# Reading the interface between a minibinder and RsbS

The target is RsbS, the RsbT antagonist protein of bacterial stress signalling. The site in question is a short, largely hydrophobic helix, together with the loops at either end and a neighbouring strand.

Target sequence: MTGSRRGHTPRVPVLALGETLLITLQGEPHDSEAERLQHDITRRIAHSRVTGVVIDISGVDIVDSFLGRVLAEIASSARLMAARTVLAGMRPAVAITLVELGLTLPGLRTALDVERAMALLEHGPSTDPPHPRRAHHADLP

Starting minibinder, 88 residues: SPAIKAEARRVLKEGSGKFSDEVKQMFRDSLALIDKLEAEGNEEGVFEIEEVIRILIAGYKLSDRSPIQADFLWNSAKLNLENLLAQQ

A model of the two together, with the target as the first chain:
């Protein structure tokens, strides 16, 4: 069997920073880049203790249905492995477009930039602390 | 721009019985900040806060049909507003 005969070209970097993966998008990836990215992320999550994924989209001005699906697949894969996903650098216009594309990703968080996204992930393992509201003092045992 | 401020005020009034205190405060803070930045001639800041106001309004328009998407938009607005306020 011969070796790999696949695409060549730029691939989207996936950096491991402790238990967090950092992905930086400079624009819409080509189909082969997106496939490779998803494989890279899946392998990293499967083989390590990934608890968070930061997707830096500060270089993205326009989001279409293809990029929206790529983001949704990354977030879904991370969620299945109990990892949280944070979109960093998302412009307001991009946020509206993601909603218009119908992306309903509960627990997907946003941060102004990568630094803040990393800090948000370090704050705790969940965006909603498991702190059931004991709203009535009289209801406690 | 006068049009977006007028729309934001209308939305705040219409939604006041349905908004959380946090969302109401974001509308108020955004309206106060845009007035301040306009008075200072800060065109970049005005553009940035207008984008926050657009997100707040879009969240309102979605809030009955899709509370999850409205919360996503309002969280985005919150983060951007907090950053803009911290620059003051």
């Amino acid at each position: 069997m011969t070796g790999s005969r696949r695409g060549h070209t730029p691939r989207v970097p996936v950096l491991a920073l402790g238990e967090t993966l950092l992905i930086t998008l400079q624009g819409e990836p080509h189909d082969s880049e997106a496939e490779r990215l998803q494989h890279d992320i899946t392998r990293r999550i499967a083989h390590s203790r990934v608890t968070g994924v930061v997707i830096d989209i500060s270089g993205v001005d326009i989001v279409d249905s293809f990029l929206g699906r790529v983001l949704a697949e990354i977030a879904s894969s991370a969620r299945l492995m109990a990892a949280r996903t944070v979109l960093a650098g998302m412009r307001p216009a991009v946020a509206i477009t993601l909603v218009e594309l119908g992306l309903t990703l509960p627990g997907l968080r946003t941060a102004l930039d990568v630094e803040r996204a990393m800090a948000l992930l370090e704050h705790g393992p969940s965006t909603d602390p498991p702190h059931p509201r004991r709203a009535h003092h009289a209801d406690l045992p | 721009s006068p049009a977006i401020k007028a729309e934001a005020r209308r939305v705040l009034k219409e939604g006041s019985g349905k908004f959380s205190d946090e969302v109401k405060q974001m509308f108020r803070d955004s309206l106060a900040l845009i007035d301040k930045l306009e008075a200072e001639g800060n065109e970049e800041g005005v553009f940035e806060i207008e984008e926050v106001i657009r997100i707040l309004i879009a969240g309102y328009k979605l809030s009955d049909r899709s509370p999850i998407q409205a919360d996503f938009l309002w969280n985005s607005a919150k983060l951007n507003l907090e950053n803009l306020l911290a620059q003051q």

At the start, binder helix 3 rests against target P92. Binder helix 4 covers target A95, I96 and V99 on the short helix, M90 in the loop before it, and T110 and L112 along and just past the strand.

Nothing here is measured: the structures are predicted, and each change in binding reflects how the predicting model rates that variant's interface. Every round is compared with the best design so far, called the reference.

## Helix 3 and the scaffold around it

Round 1 combines I55→F and L79→K. Binder I55 sits against target P92, and L79 against target T110. The model finds the pair less likely to bind, so the start remains the reference. The variant has no dependable placement from which to read contacts. The ring may crowd the target helix, or lysine may suit the strand poorly, but the effects cannot be separated.

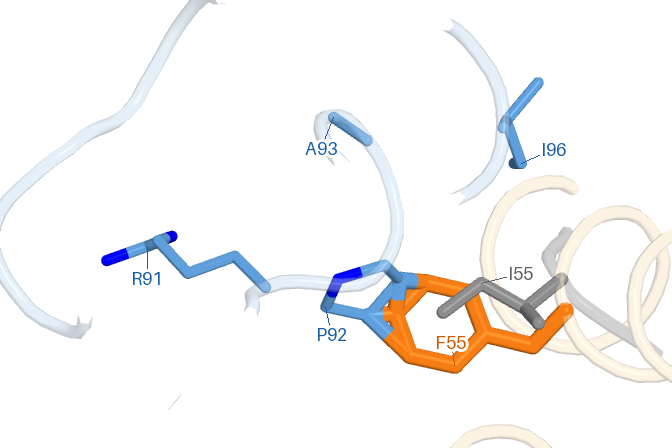
Binder I55→F near target R91, P92, A93 and I96, with the old side chain in gray, the new one in orange and the target's residues in blue. Only one of the repeated predictions is pictured each time, with dashes for its possible hydrogen bonds; the text counts only contacts that most of the models share.

Round 2 makes I55→A alone, shortening the side chain that meets target P92. By the model, this design is far more likely to bind, and it becomes the reference. A55 now contacts target I96, and binder N75 gains a hydrogen bond to target T110. A bulky, branched isoleucine probably holds the proteins apart, while a methyl group lets them settle together. That would explain a new contact appearing on a different helix.

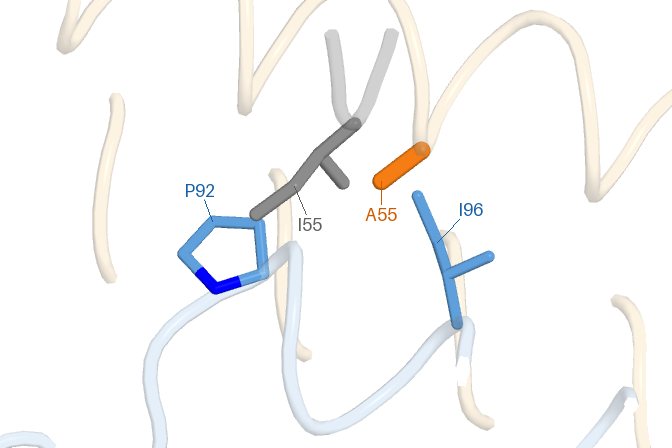
Binder I55→A beside target P92 and I96.

In round 3, F19→L changes a binder loop residue that has no consistent contact with the target. Predicted binding is essentially unchanged, and F19 stays. Leucine does not engage the target either.

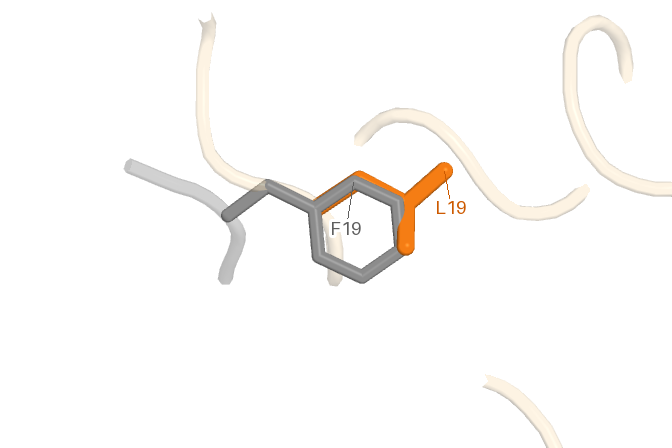
Binder F19→L, with no target residue near enough to draw.

Round 4 tries V52→M, where the valine only grazes target P92. Binding becomes much less likely in the model, and the edit is dropped. Methionine also just grazes P92, but the binder shifts, and its E51 loses both a salt bridge to target R91 and its contact with P92. The longer side chain seems to disturb how helix 3 sits, so even a marginal contact can be sensitive to change.

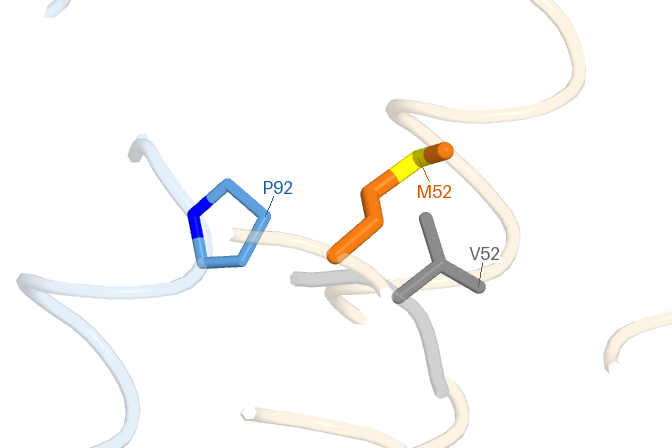
Binder V52→M next to target P92.

Round 5 makes I4→L in binder helix 1, at a position with no lasting target contact. The model sees the variant as about equally likely to bind, and the reference holds. Leucine likewise stays off the target, which fits a mild swap away from the interface.

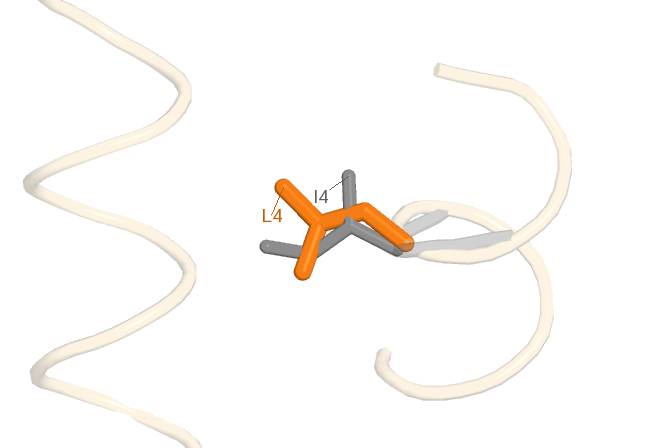
Binder I4→L, with the old binder laid onto the new pose and no target residue close enough to show.

## Facing the target's strand

Round 6 is N75→Y, replacing the binder asparagine that hydrogen bonds to target T110. The variant is predicted to be far less likely to bind and is set aside. The model cannot place it reliably. Tyrosine is presumably too long and rigid to reproduce a bond made by a short amide.

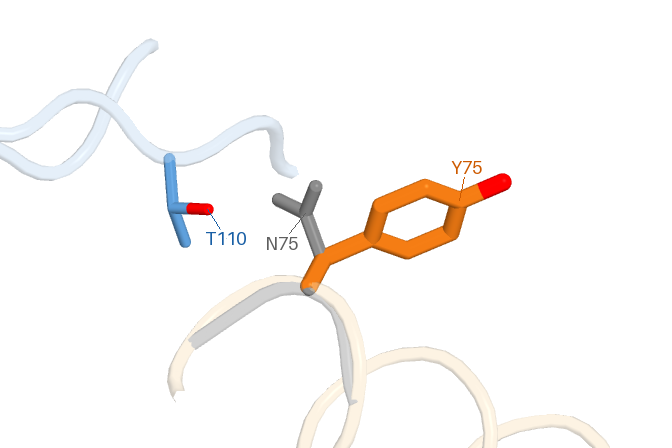
Binder N75→Y near target T110, with the variant laid onto the earlier design's pose.

Round 7 tests L79→N, where the leucine lies across target T110 and A111. This lowers the modelled likelihood of binding, so L79 is kept. The asparagine hydrogen bonds to T110 and touches target L112, while binder F72 also reaches T110. The new contacts apparently fail to replace leucine's nonpolar cover. A polar group must give up water to form an interface hydrogen bond, so the net gain is often small.

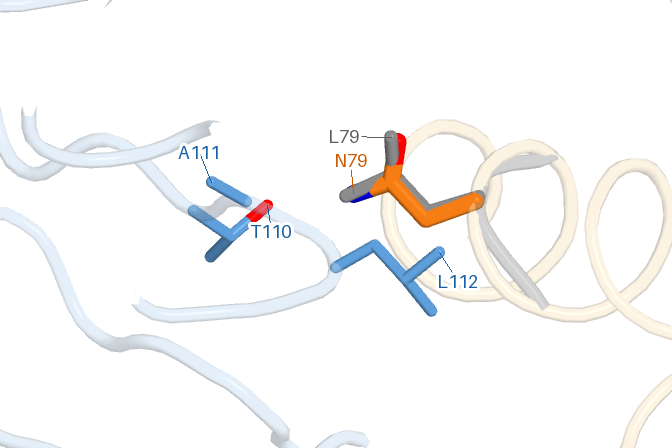
Binder L79→N with target T110, A111 and L112, the old binder laid onto the new pose.

## Along the target's helix

Round 8 pairs R54→I with L62→I. Binder R54 brushes target I96, and L62 brushes target V99. Together the edits leave the design much less likely to bind, by the model, and neither is kept. No trustworthy pose emerges. Both add branching close to the backbone of helix 3, and one removes a charge, but which change matters is unclear.

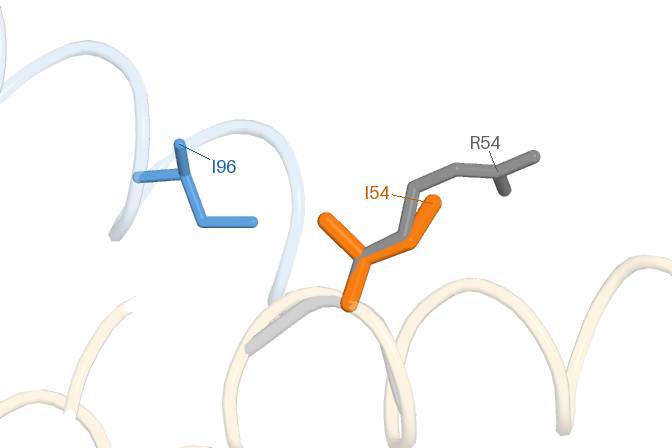
Binder R54→I near target I96, with the variant laid onto the earlier design's pose.

Round 9 brings L62→V and S76→V. Binder L62 has only that light contact with target V99, while S76 skims target M90, R91, P92 and A95. The model rates the result more likely to bind, and both edits join A55 in the new reference. V62 still only skims V99, but V76 sits firmly against A95, and binder F72 gains contact with target T110. Valine at 76 plausibly fills a small nonpolar gap, although neither edit is tested alone.

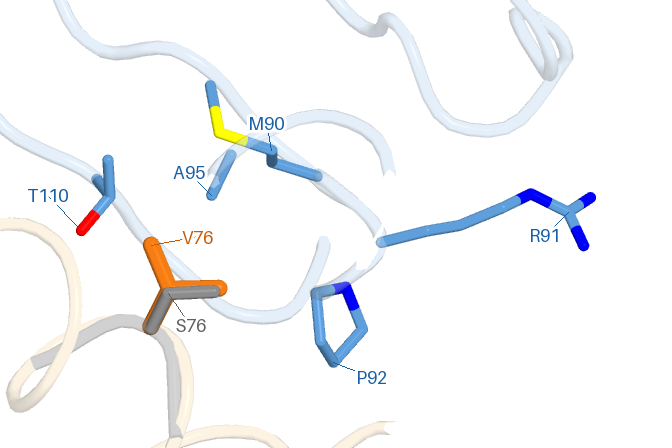
Binder S76→V among target M90, R91, P92, A95 and T110.

Round 10 makes F72→Y, adding a hydroxyl to the ring that contacts target M90, A95, V99 and T110. The predicted chance of binding falls steeply, and F72 remains. The variant finds no convincing position on the target. A likely reason is that this mostly hydrophobic patch fits phenylalanine closely, leaving the hydroxyl without room or a good partner.

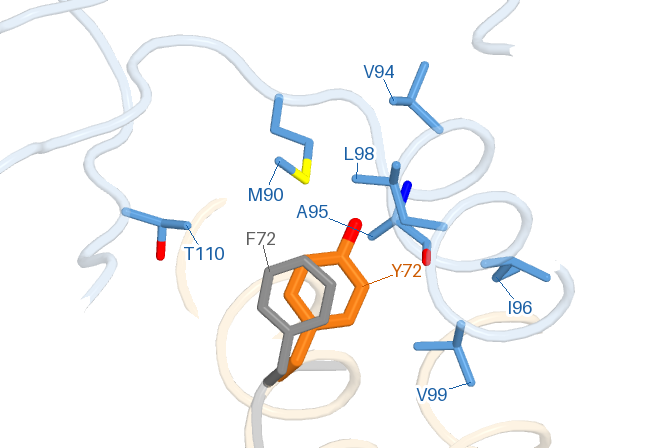
Binder F72→Y amid target residues including M90, A95, V99 and T110, with the variant laid onto the earlier design's pose.

## The rim of the interface

In round 11, N80→H replaces a binder residue that hydrogen bonds to the backbone of target M90 and leans on target P92. The design is about as likely to bind as before, by the model, so N80 stays. Histidine preserves both interactions and also reaches target L112. Either side chain can evidently supply the backbone bond, and the extra contact brings no clear benefit.

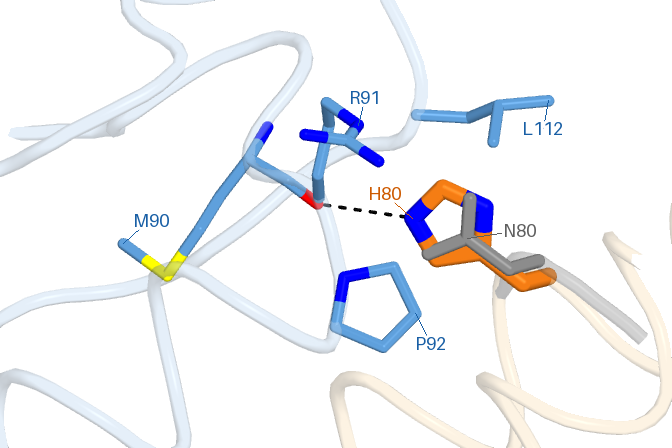
Binder N80→H with target M90, R91, P92 and L112.

Round 12 combines F47→E and R54→K. Binder F47 makes no persistent target contact, and R54 just reaches target I96. The modelled likelihood of binding hardly moves, and the reference is unchanged. E47 stays clear of the target, while K54 keeps the light touch on I96. Lysine is long and positive like arginine, which may be why it is tolerated.

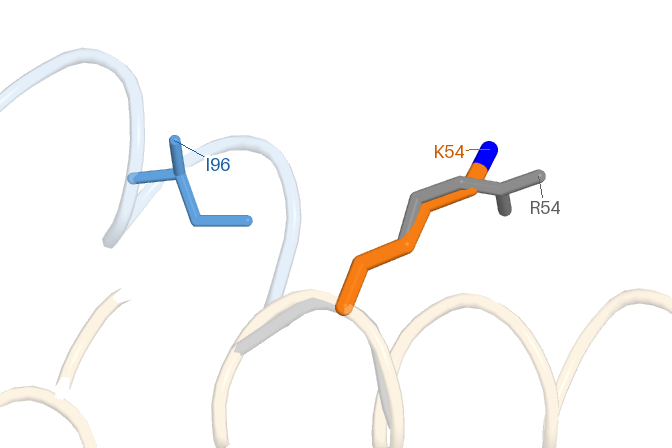
Binder R54→K near target I96, with the old binder laid onto the new pose.

## The hydrophobic centre and its neighbours

Round 13 makes Q69→M and L73→Q. Binder Q69 contacts target V99 and T104 and hydrogen bonds to the backbone of target L103, while L73 covers target A95, I96 and V99. The model judges this variant far less likely to bind, and it is discarded. Its pose is too uncertain to interpret. Methionine's side chain cannot supply glutamine's hydrogen bond, and Q73 brings an amide to a nonpolar surface, so either edit could be costly.

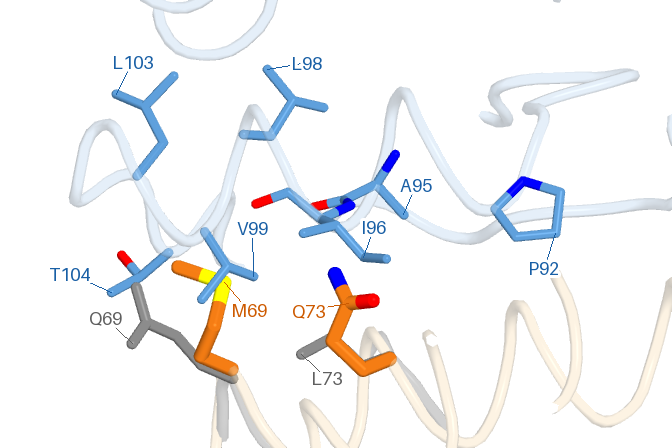
Binder Q69→M and L73→Q near target A95, I96, V99, L103 and T104, with the variant laid onto the earlier design's pose.

Round 14 couples F72→L with V76→Y. Binder F72 spans target M90, A95, V99 and T110, and V76 meets A95 one helical turn along. Predicted binding is much less likely, so neither edit carries forward. The model settles on no reliable arrangement. Leucine may underfill the ring's space while tyrosine overfills valine's, suggesting that bulk cannot simply be traded between neighbours.

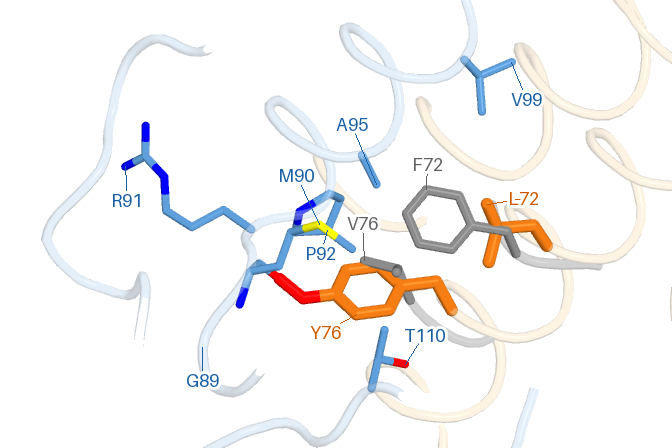
Binder V76→Y and F72→L with target M90, R91, P92, A95, V99 and T110.

Round 15 tries E51→Y with R54→I. Binder E51 rests on target P92, and R54 lightly touches target I96. By the model, the pair is far less likely to bind, and the reference stands. Yet Y51 contacts target P92 and A93, and I54 presses against I96, so the added packing does not explain the result. Losing two charges may matter, since E51 can pair with target R91. R54→I also appears in round 8, which makes it a suspect, but it is never isolated.

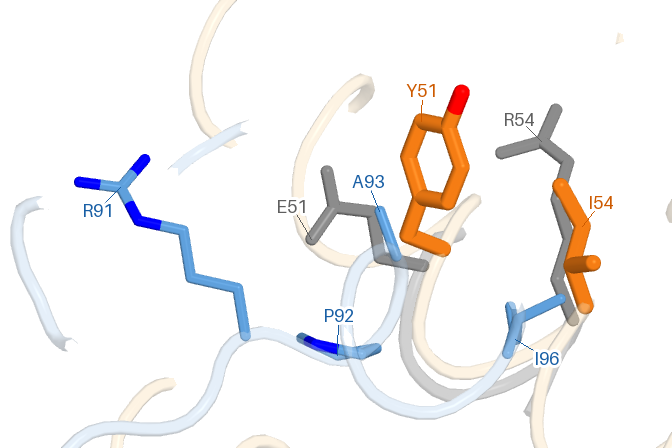
Binder E51→Y and R54→I beside target R91, P92, A93 and I96.

Round 16 is L73→I, at the leucine covering target A95, I96 and V99. The model finds binding neither clearly more nor less likely, and L73 is retained. Isoleucine keeps only the V99 contact. Binder A58 picks up target I96, while F72 loses target T110. The packing appears to redistribute around a side chain that is still hydrophobic.

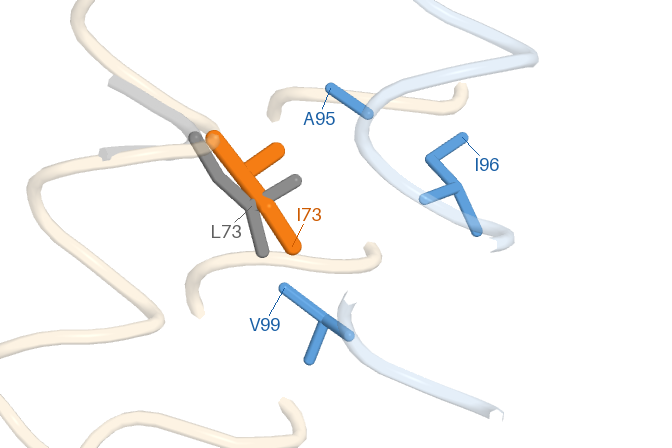
Binder L73→I against target A95, I96 and V99.

Round 17 joins A55→L and N83→L. Binder A55 contacts target I96, and N83 contacts target L112. This combination is less likely to bind in the model and is not adopted. L55 touches both P92 and I96 on the target, and L83 still meets L112. Binder Q69 gains a hydrogen bond to the backbone of target V99, but N80 loses its bond to target M90 and its contact with P92. Renewed crowding at 55 would fit rounds 1 and 2, though N83→L may contribute.

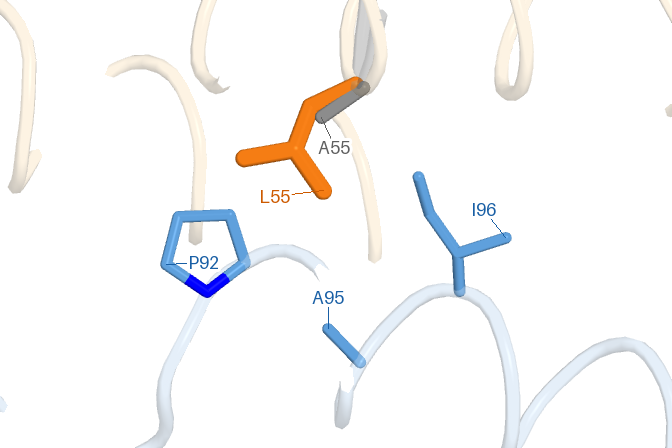
Binder A55→L with target P92, A95 and I96, the old binder laid onto the new pose.

Round 18 makes F72→V, removing the ring that lies against target M90, A95, V99 and T110. The model makes binding less likely, and F72 is kept. Valine only brushes target M90, T104 and L105, the binder moves, and its N80 loses the backbone bond to M90. Valine is probably too small to span the patch and hold helix 4 in place.

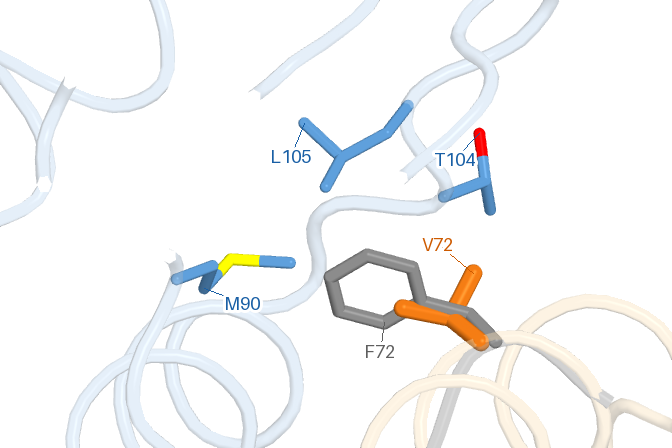
Binder F72→V near target M90, T104 and L105, with the old binder laid onto the new pose.

## What the RsbS site wants

The best design overall is the reference from round 9, carrying I55→A, L62→V and S76→V. The model predicts its interface with confidence and finds it far more likely to bind than the start.

Final sequence: SPAIKAEARRVLKEGSGKFSDEVKQMFRDSLALIDKLEAEGNEEGVFEIEEVIRALIAGYKVSDRSPIQADFLWNVAKLNLENLLAQQ

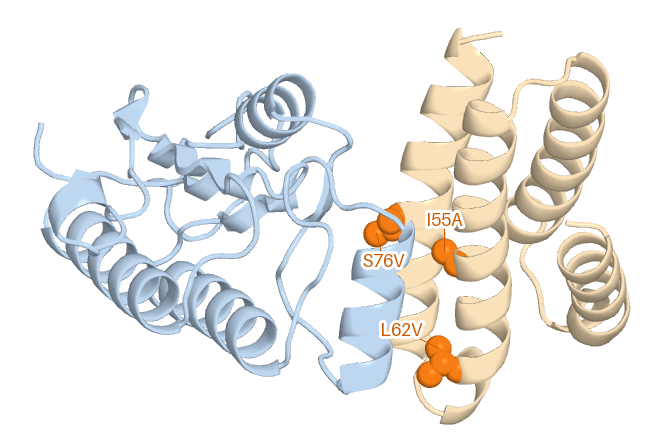
The whole final complex, with the target in pale blue, the binder in pale orange and the side chains that differ from the start as orange spheres.

The predictions favor a closely fitted hydrophobic face on binder helix 4. Phenylalanine at 72 spans target M90, A95, V99 and T110, with leucine or isoleucine at 73 beside it. Leucine at 79 covers the target's strand. Valine at 76 meets target A95, though its benefit is seen only together with V62.

Around that face, the favored design keeps polar side chains with specific partners: Q69 for the backbone of target L103, N75 for target T110, and N80 (or histidine) for the backbone of target M90. Binder N83 rests on target L112. On helix 3, the predictions prefer a small alanine at 55 against target I96, valine over methionine at 52, and charged residues at 51 and 54, although the evidence for those charges comes from paired edits.

The changes to avoid, by the model, are extra bulk at binder positions 52, 55 and 75, a smaller or more polar residue at 72, and a polar one at 79. The edits tried away from the interface, at 4, 19 and 47, make little predicted difference. Added contacts are a poor guide by themselves, and the predictions appear to favor side chains that let both binder helices sit well at once.